The starting design is a 94-residue helical minibinder that lays its second and third helices against a bacterial HicB family antitoxin, from a type II toxin-antitoxin system.

Target: MTLRTQQFIEKMLGQAEYKLDDSIGEWIGWVDGFPGVYAQGEDVETVRQQLAEVLEEYLFLSFQKKQEVPGFELKILHHAEAN

Starting design: NKVKEIIEELEKKMQKLLKKVKKKMKKDVKSKDSLEVFIKINKAMKKIFKKVKKKLGDKDEELEEEISELKKKFKKKLRLIFRSIIIEKLEKSQ

This is the structural model for those sequences.
């Protein structure tokens, strides 16, 4: 796991939205702009940790398929060129 | 044996539910629809586990732990299904 992937995941987790679903009595979390990045659990911290796992897998699979991830590739290139 | 049959039936119902979700999500990939499906499936899973706990009745700590681990297992599998939807969307956006 690179430092840049951890920074990206933390950035996206900062944009996560959480809602308590009264019908289930559990928290639901998602990251806007990333369909399929969902989690559900007893508290927000549990949901946040699960969202981090899903985002990590999203990045890993994107790299294997050589797909661009919004907001990620530019930071890696910029830092490498600066030195 | 009756406990074992109930647990096997739980696992079969969960596998069937997850297969139906996977099929549905491959057809419907809109962001709002997929989140609502995720919520509905978690509700269905909770209902199934609640019914099974009722059928098993009482107060067996080993059994409660086994059910808890099954719940964790199927919740993780549900997340993996929705992850596969992310992958499919990445392929289509190219």
């Amino acid at each position: 796991m690179t430092l840049r992937t951890q920074q990206f995941i933390e950035k996206m987790l900062g944009q996560a939205e959480y809602k308590l679903d009264d019908s289930i009595g559990e928290w639901i979390g998602w990251v806007d702009g990333f369909p399929g990045v969902y989690a559900q659990g007893e508290d927000v911290e549990t949901v946040r940790q699960q969202l981090a796992e899903v985002l990590e897998e999203y990045l890993f699979l994107s790299f294997q398929k050589k797909q661009e991830v919004p907001g990620f590739e530019l930071k890696i290139l910029h830092h490498a060129e600066a030195n | 044996n009756k406990v074992k049959e109930i647990i096997e039936e739980l696992e079969k119902k969960m596998q069937k539910l997850l297969k139906k979700v996977k099929k549905k999500m491959k057809k419907d990939v809109k962001s709002k629809d997929s989140l609502e499906v995720f919520i509905k499936i978690n509700k269905a899973m909770k209902k199934i586990f609640k019914k099974v706990k009722k059928k098993l009745g009482d107060k067996d700590e080993e059994l409660e732990e086994e059910i808890s681990e099954l719940k964790k297992k199927f919740k993780k599998k549900l997340r993996l299904i929705f992850r596969s939807i992310i992958i499919e969307k990445l392929e289509k956006s190219q």

On the binder's helix 2, L35, F38 and I39 cover a patch of target strands bearing I28, W30 and Y38, while K43 and K46 reach the target's loop at I24. On helix 3, K75, R83 and E91 form salt bridges with target E26, E57 and K65. All structures and binding outcomes here are computed, not measured. Each variant is compared with the parent, the best design up to that point.

Does S34→A/K43→R improve predicted binding, or is it a liability? It improves it. Alanine gives up the serine's hydrogen bond to target Y38 but still packs against the ring. Lysine 43 only rested on target I24, whereas arginine, with its broad guanidinium group, adds a salt bridge to target D21 and a hydrogen bond to S23. That is a plausible source of the gain, though either replacement may contribute. Both are carried forward.

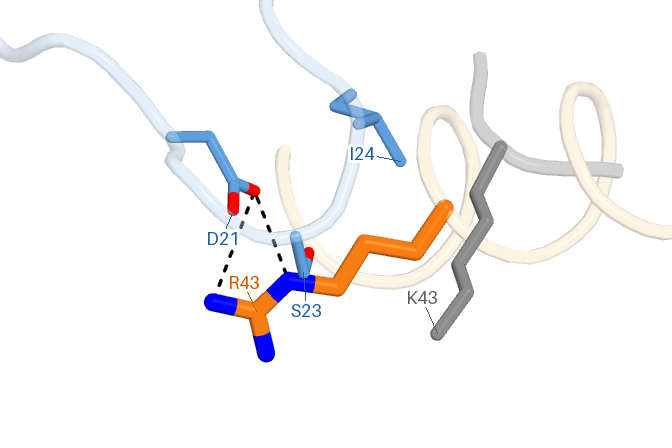
K43→R beside target D21, S23 and I24, with the old side chain in gray, the new one in orange and target residues in blue. Here and below, any dashes link polar atoms that lie close in one sampled model; a bond that most other predictions lack is treated as absent in the text.

Is the R43→S/Q94→H variant a stronger or weaker predicted binder than the parent? Weaker. Serine keeps the hydrogen bond to target S23 but, short and uncharged, loses D21 and I24. At the binder's tail, histidine drops a hydrogen bond to the backbone of target K65. Either loss could matter, and the parent stays.

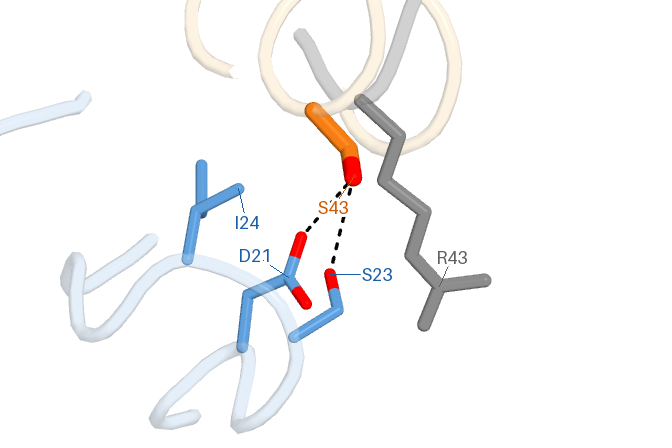
R43→S with target D21, S23 and I24.

Would the binder be expected to bind better or worse after F82→Y/R83→H? Worse. Tyrosine packs on target Y38 as phenylalanine did, with no new bond from its hydroxyl. Histidine touches V54, E57 and Y58 on the target's helix but forms no salt bridge with E57. Extra packing may be poor payment for that charge pair.

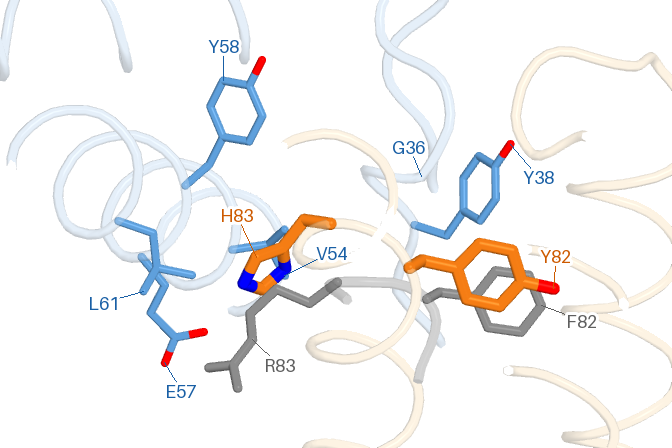
F82→Y/R83→H with target Y38, V54, E57 and Y58.

Does F38→Q/K75→D help predicted binding, or hurt it? It hurts badly. The binder's F38 spanned target I28, Y38, A39 and Q40, and the polar glutamine keeps only Y38. Aspartate loses the salt bridge to target E26, a residue whose charge it now shares. The binder shifts, and its A34, L35 and F82 lose contacts with target Y38.

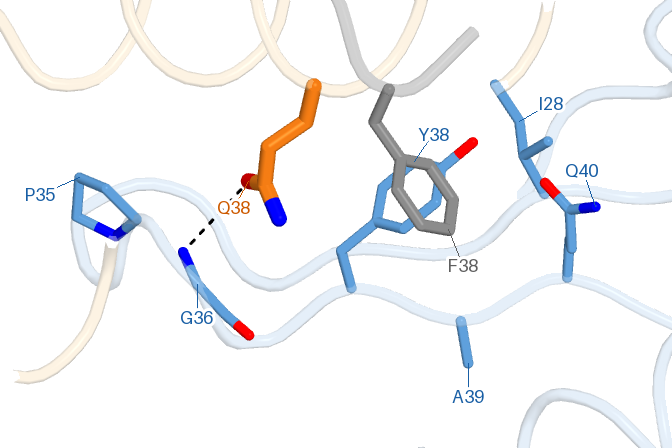
F38→Q with target I28, Y38, A39 and Q40.

Is the V29→W/Q94→D variant predicted to be stronger or weaker than the parent? Neither, about on par, so the parent stays. Position 29 lies in a binder loop and makes no lasting target contact as either residue. Aspartate 94 lets go of target K65 and Q67 at no evident cost, suggesting that the tail contributes little here.

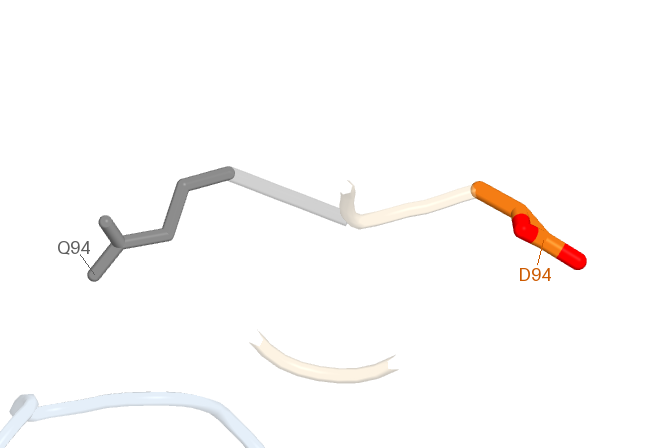
Q94→D, with the old binder laid onto the new pose and no target residue close enough to draw.

Should the binder do better or worse after L35→I/I87→M? Neither; predicted binding is similar. Isoleucine still packs on target W30 and Y38, though the backbone hydrogen bond to Y38 goes. Methionine extends beyond target L61 to Y58 and S62, while the binder's I86 and L90 come off Y58. These hydrophobic exchanges seem to even out, and neither is kept.

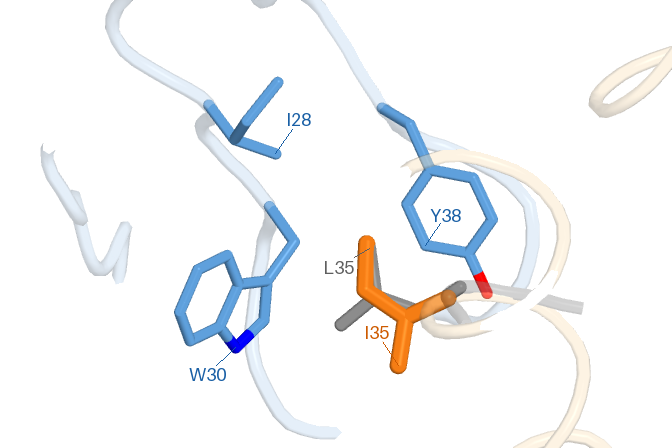
L35→I with target I28, W30 and Y38.

Does A34→E/L90→M improve predicted binding, or is it a liability? It's a liability. Glutamate gains a hydrogen bond to target Y38, but the binder's L35 loses its backbone bond to that residue. Methionine keeps target Y58 and trades S62 and Q67 for P70. Placing a charge against an aromatic patch may be costly, although this pair alone cannot assign blame.

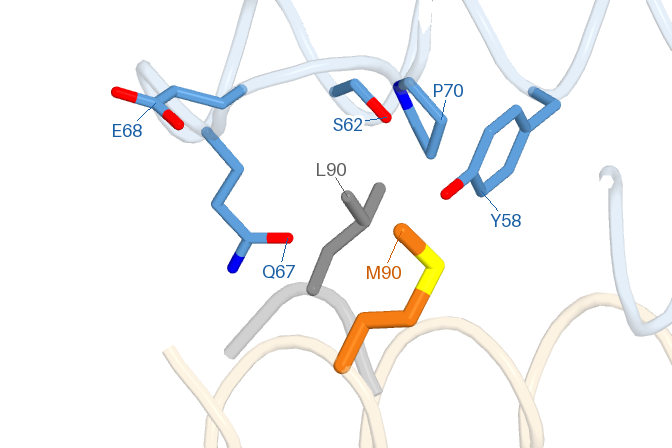
L90→M with target Y58, S62, Q67 and P70.

Is the K30→A/F82→H variant a stronger or weaker predicted binder than the parent? Much weaker. Lysine 30 had no lasting target contact, and alanine merely brushes target P35. F82 lay against target Y38, whereas the smaller, more polar histidine only grazes it and G36. The binder's K75 also loses its salt bridge to target E26. Weakened aromatic packing is a likely cause.

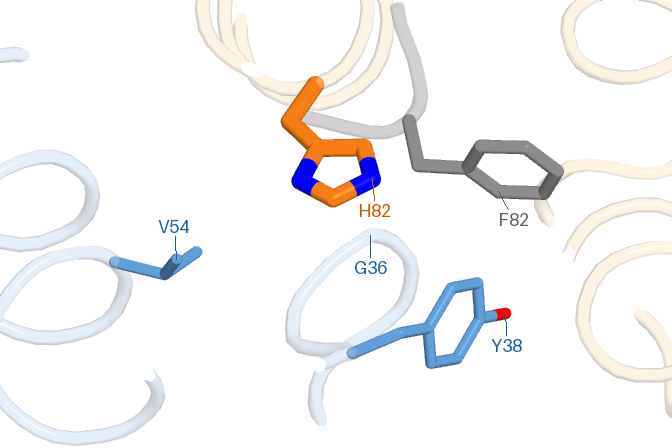
F82→H with target G36, Y38 and V54.

Would binding be expected to get better or worse after F38→V/R83→K? Worse. Lysine preserves the salt bridge to target E57, so suspicion falls mainly on valine. It is hydrophobic but short, retaining target Y38 while losing I28, A39 and Q40. The binder's N42 also stops packing on Q40. Position 38 appears to need reach as well as a nonpolar surface.

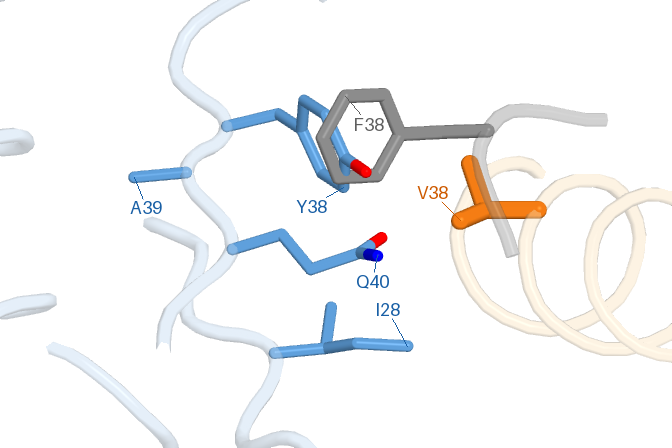
F38→V with target I28, Y38, A39 and Q40.

Does I86→Y/Q94→W help predicted binding, or hurt it? It helps, and this variant becomes the parent. Tyrosine leaves target G36, V37 and Y58 for P35. Tryptophan gives up the hydrogen bond to the backbone of target K65 and only skims Q67 and E68. The explanation may be indirect: the binder's R83 now forms a backbone-to-backbone hydrogen bond with target G36 and packs on V54 and Y58.

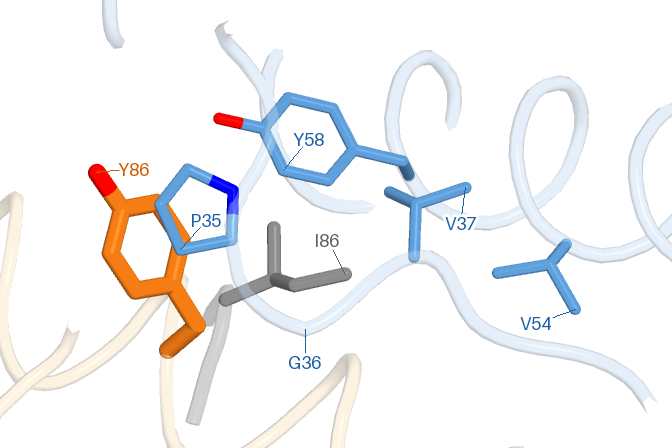
I86→Y with target P35, G36, V37 and Y58.

Is the L35→Q/E91→A variant predicted to be stronger or weaker than the parent? Weaker. Glutamine keeps leucine's contacts with target W30 and Y38, but puts a polar amide against aromatic rings. Alanine still touches target K65 and cannot form the glutamate's salt bridge. Either the cost of shielding that amide from water or the lost charge pair could explain the decline.

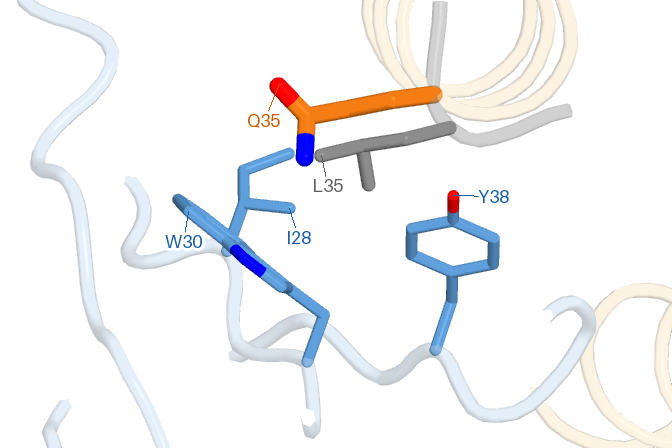
L35→Q with target I28, W30 and Y38.

Would the binder be expected to bind better or worse after A34→V/Y86→L? Far worse. Valine packs on target Y38 as alanine did, and leucine keeps target P35 while adding F34 and Y58. The contacts do not explain so large a drop. Valine is bulkier than alanine and less suited to a helix, but that is only a possible reason.

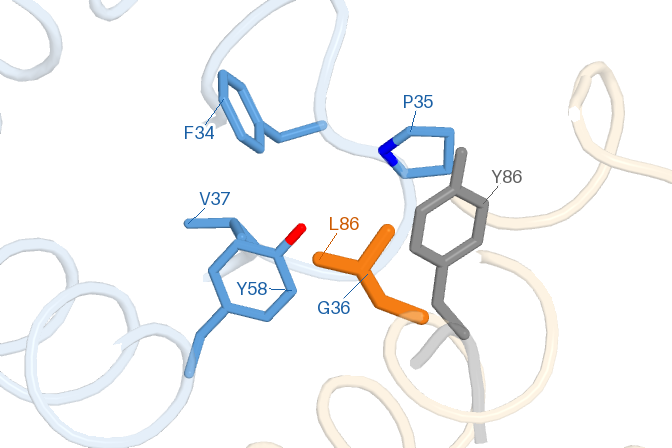
Y86→L with target F34, P35 and Y58.

Does F38→M/L90→I improve predicted binding, or is it a liability? It's a serious liability. Methionine holds only target Y38, abandoning I28, A39 and Q40. Isoleucine 90 meets target S62, where leucine had lightly touched Y58, Q67 and E68. The binder moves, and its S31, L35 and I39 lose packing. Glutamine, valine and methionine all shrink the footprint at 38, suggesting that the broad, flat ring matters.

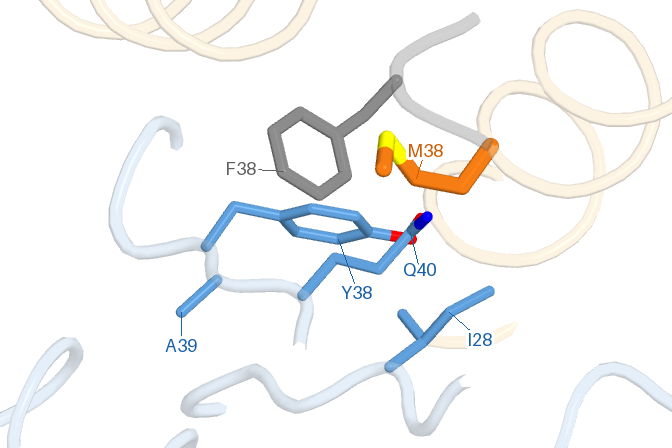
F38→M with target I28, Y38, A39 and Q40.

Is the A34→E/K75→L variant a stronger or weaker predicted binder than the parent? Weaker. Glutamate hydrogen-bonds to target Y38 and the backbone of G36, but the binder's F82 loses G36. Leucine keeps target Q40 and forfeits the salt bridge to E26. Both variants carrying glutamate at 34 fall behind despite its hydrogen bonding, which hints that this spot prefers something small.

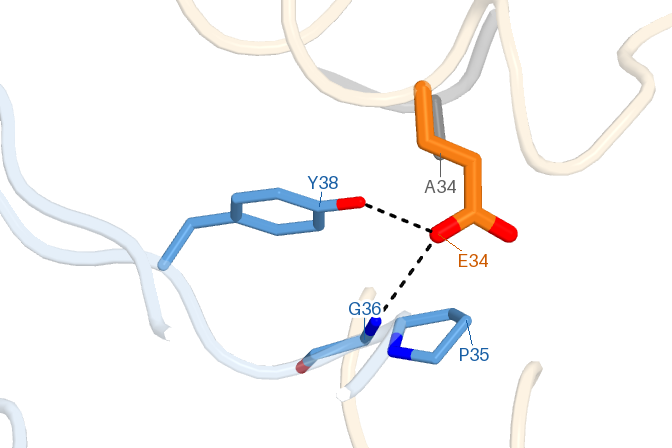
A34→E with target P35, G36 and Y38.

Should the binder do better or worse after Y86→G/W94→Q? Better, by prediction, and both replacements are kept. Glycine gives up target P35, but its backbone accepts or donates a hydrogen bond with target Y58. Glutamine packs on target E68 and bonds to its backbone, and the binder's L90 gains P70. Glycine usually destabilizes helices, yet here it may let helix 3 settle closer. With Q94 restored, glycine is the only difference from the earlier I86 parent, which it outranks.

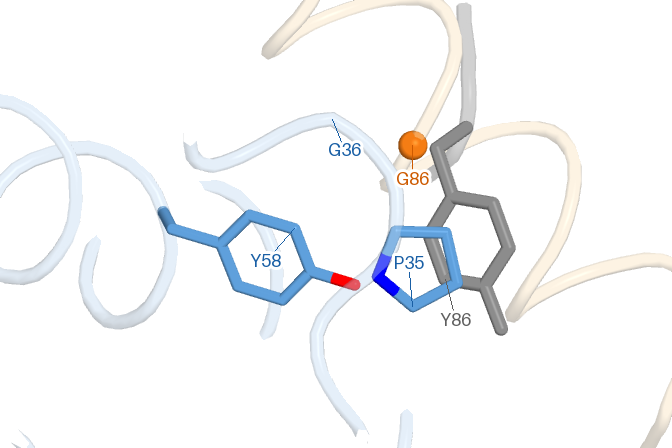
Y86→G with target P35, G36 and Y58.

Does K46→V/L90→M help predicted binding, or hurt it? It helps, giving a new parent. Valine keeps a nonpolar contact with target I24 but loses the bond to its backbone and the salt bridge to E26. The binder's N42 now hydrogen-bonds to E26, K47 meets I24, and F38 packs on target I28, which may more than compensate. Methionine retains target P70 and leaves Y58. It also appeared in a weaker variant with A34→E, so its own contribution is uncertain.

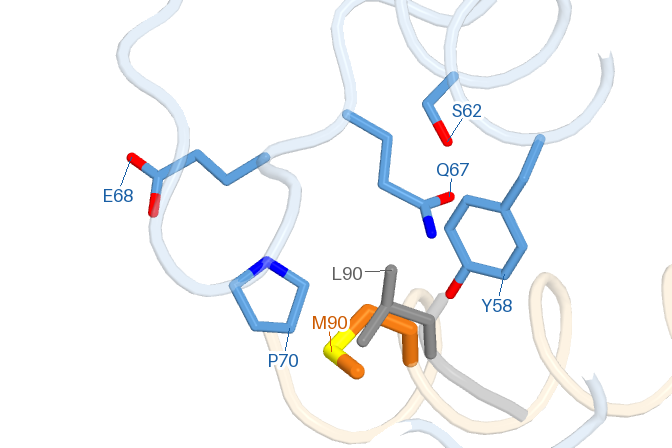
L90→M with target Y58, Q67 and P70.

Is the S31→Y/R79→W variant predicted to be stronger or weaker than the parent? Much weaker, and no reliable bound arrangement emerges, so the new contacts cannot be read. In the parent, S31 rests on target P35, while R79 packs among target A39, Q40, Q50 and V54 and hydrogen-bonds to the glutamines. Bulky rings might crowd either site, and tryptophan is unlikely to reproduce arginine's bonding.

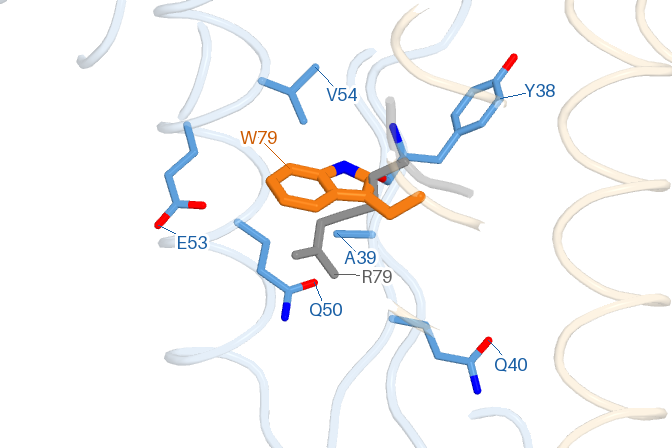
R79→W with target A39, Q40, Q50 and V54.

Would the binder be expected to bind better or worse after K50→R/K75→G? Neither; it should be similar, and the parent stays. Lysine 50 hardly met target S23 and I24, whereas arginine packs on I24 and bonds to its backbone. Glycine keeps the backbone hydrogen bond to target Q40 but loses the salt bridge to E26, which the binder's K71 takes over. That handover may explain why losing K75 is tolerated here, unlike in the aspartate and leucine variants.

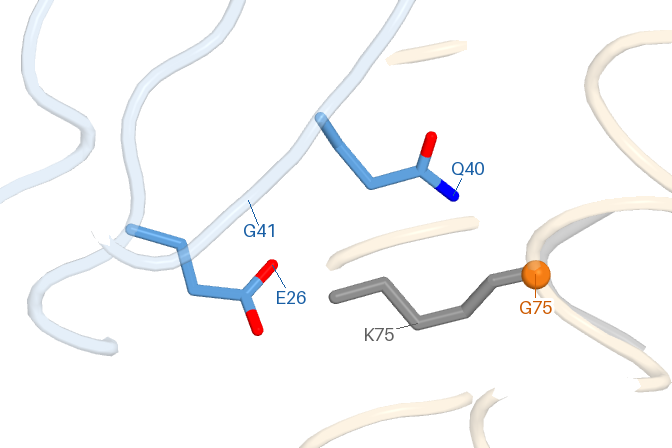
K75→G with target E26, Q40 and G41.

The best design overall carries S34→A/K43→R/K46→V/I86→G/L90→M. It is predicted to bind far better than the starting design, with a confidently modelled interface.

Final design: NKVKEIIEELEKKMQKLLKKVKKKMKKDVKSKDALEVFIKINRAMVKIFKKVKKKLGDKDEELEEEISELKKKFKKKLRLIFRSIGIEKMEKSQ

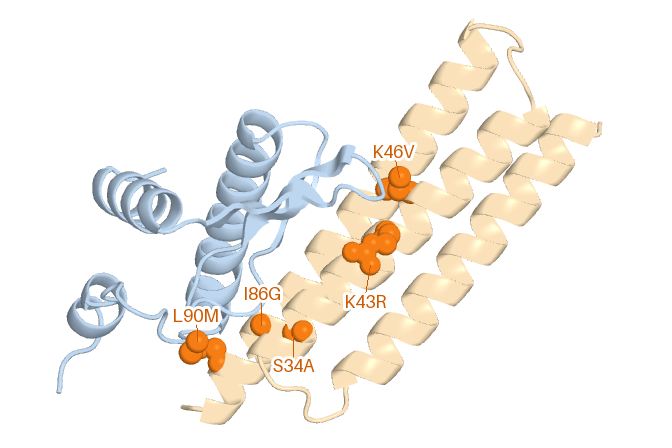
The final complex, with the target in pale blue, the binder in pale orange and side chains that differ from the start as orange spheres.

For this target, the predictions favor a nonpolar core over its I28, W30 and Y38: phenylalanine at binder positions 38 and 82, leucine or isoleucine at 35, and a small alanine at 34. Around that core they favor long basic side chains, with R43 for target D21 and S23, R79 for Q40 and Q50, R83 for E57, and a lysine at 75 or nearby for E26. Glycine does best at 86, apparently by making room near target Y58. Valine at 46 and methionine at 90 do well together, against target I24 and P70, while the tail at 94 seems tolerant.

The predictions argue against giving up the ring at 38, adding polarity at 35 or 82, enlarging 34, putting bulky aromatics at 31 and 79 together, or leaving the target's acidic residues without partners. Because the replacements come in pairs, most of these preferences remain inferences, firmest where several variants agree, as at binder positions 34 and 38.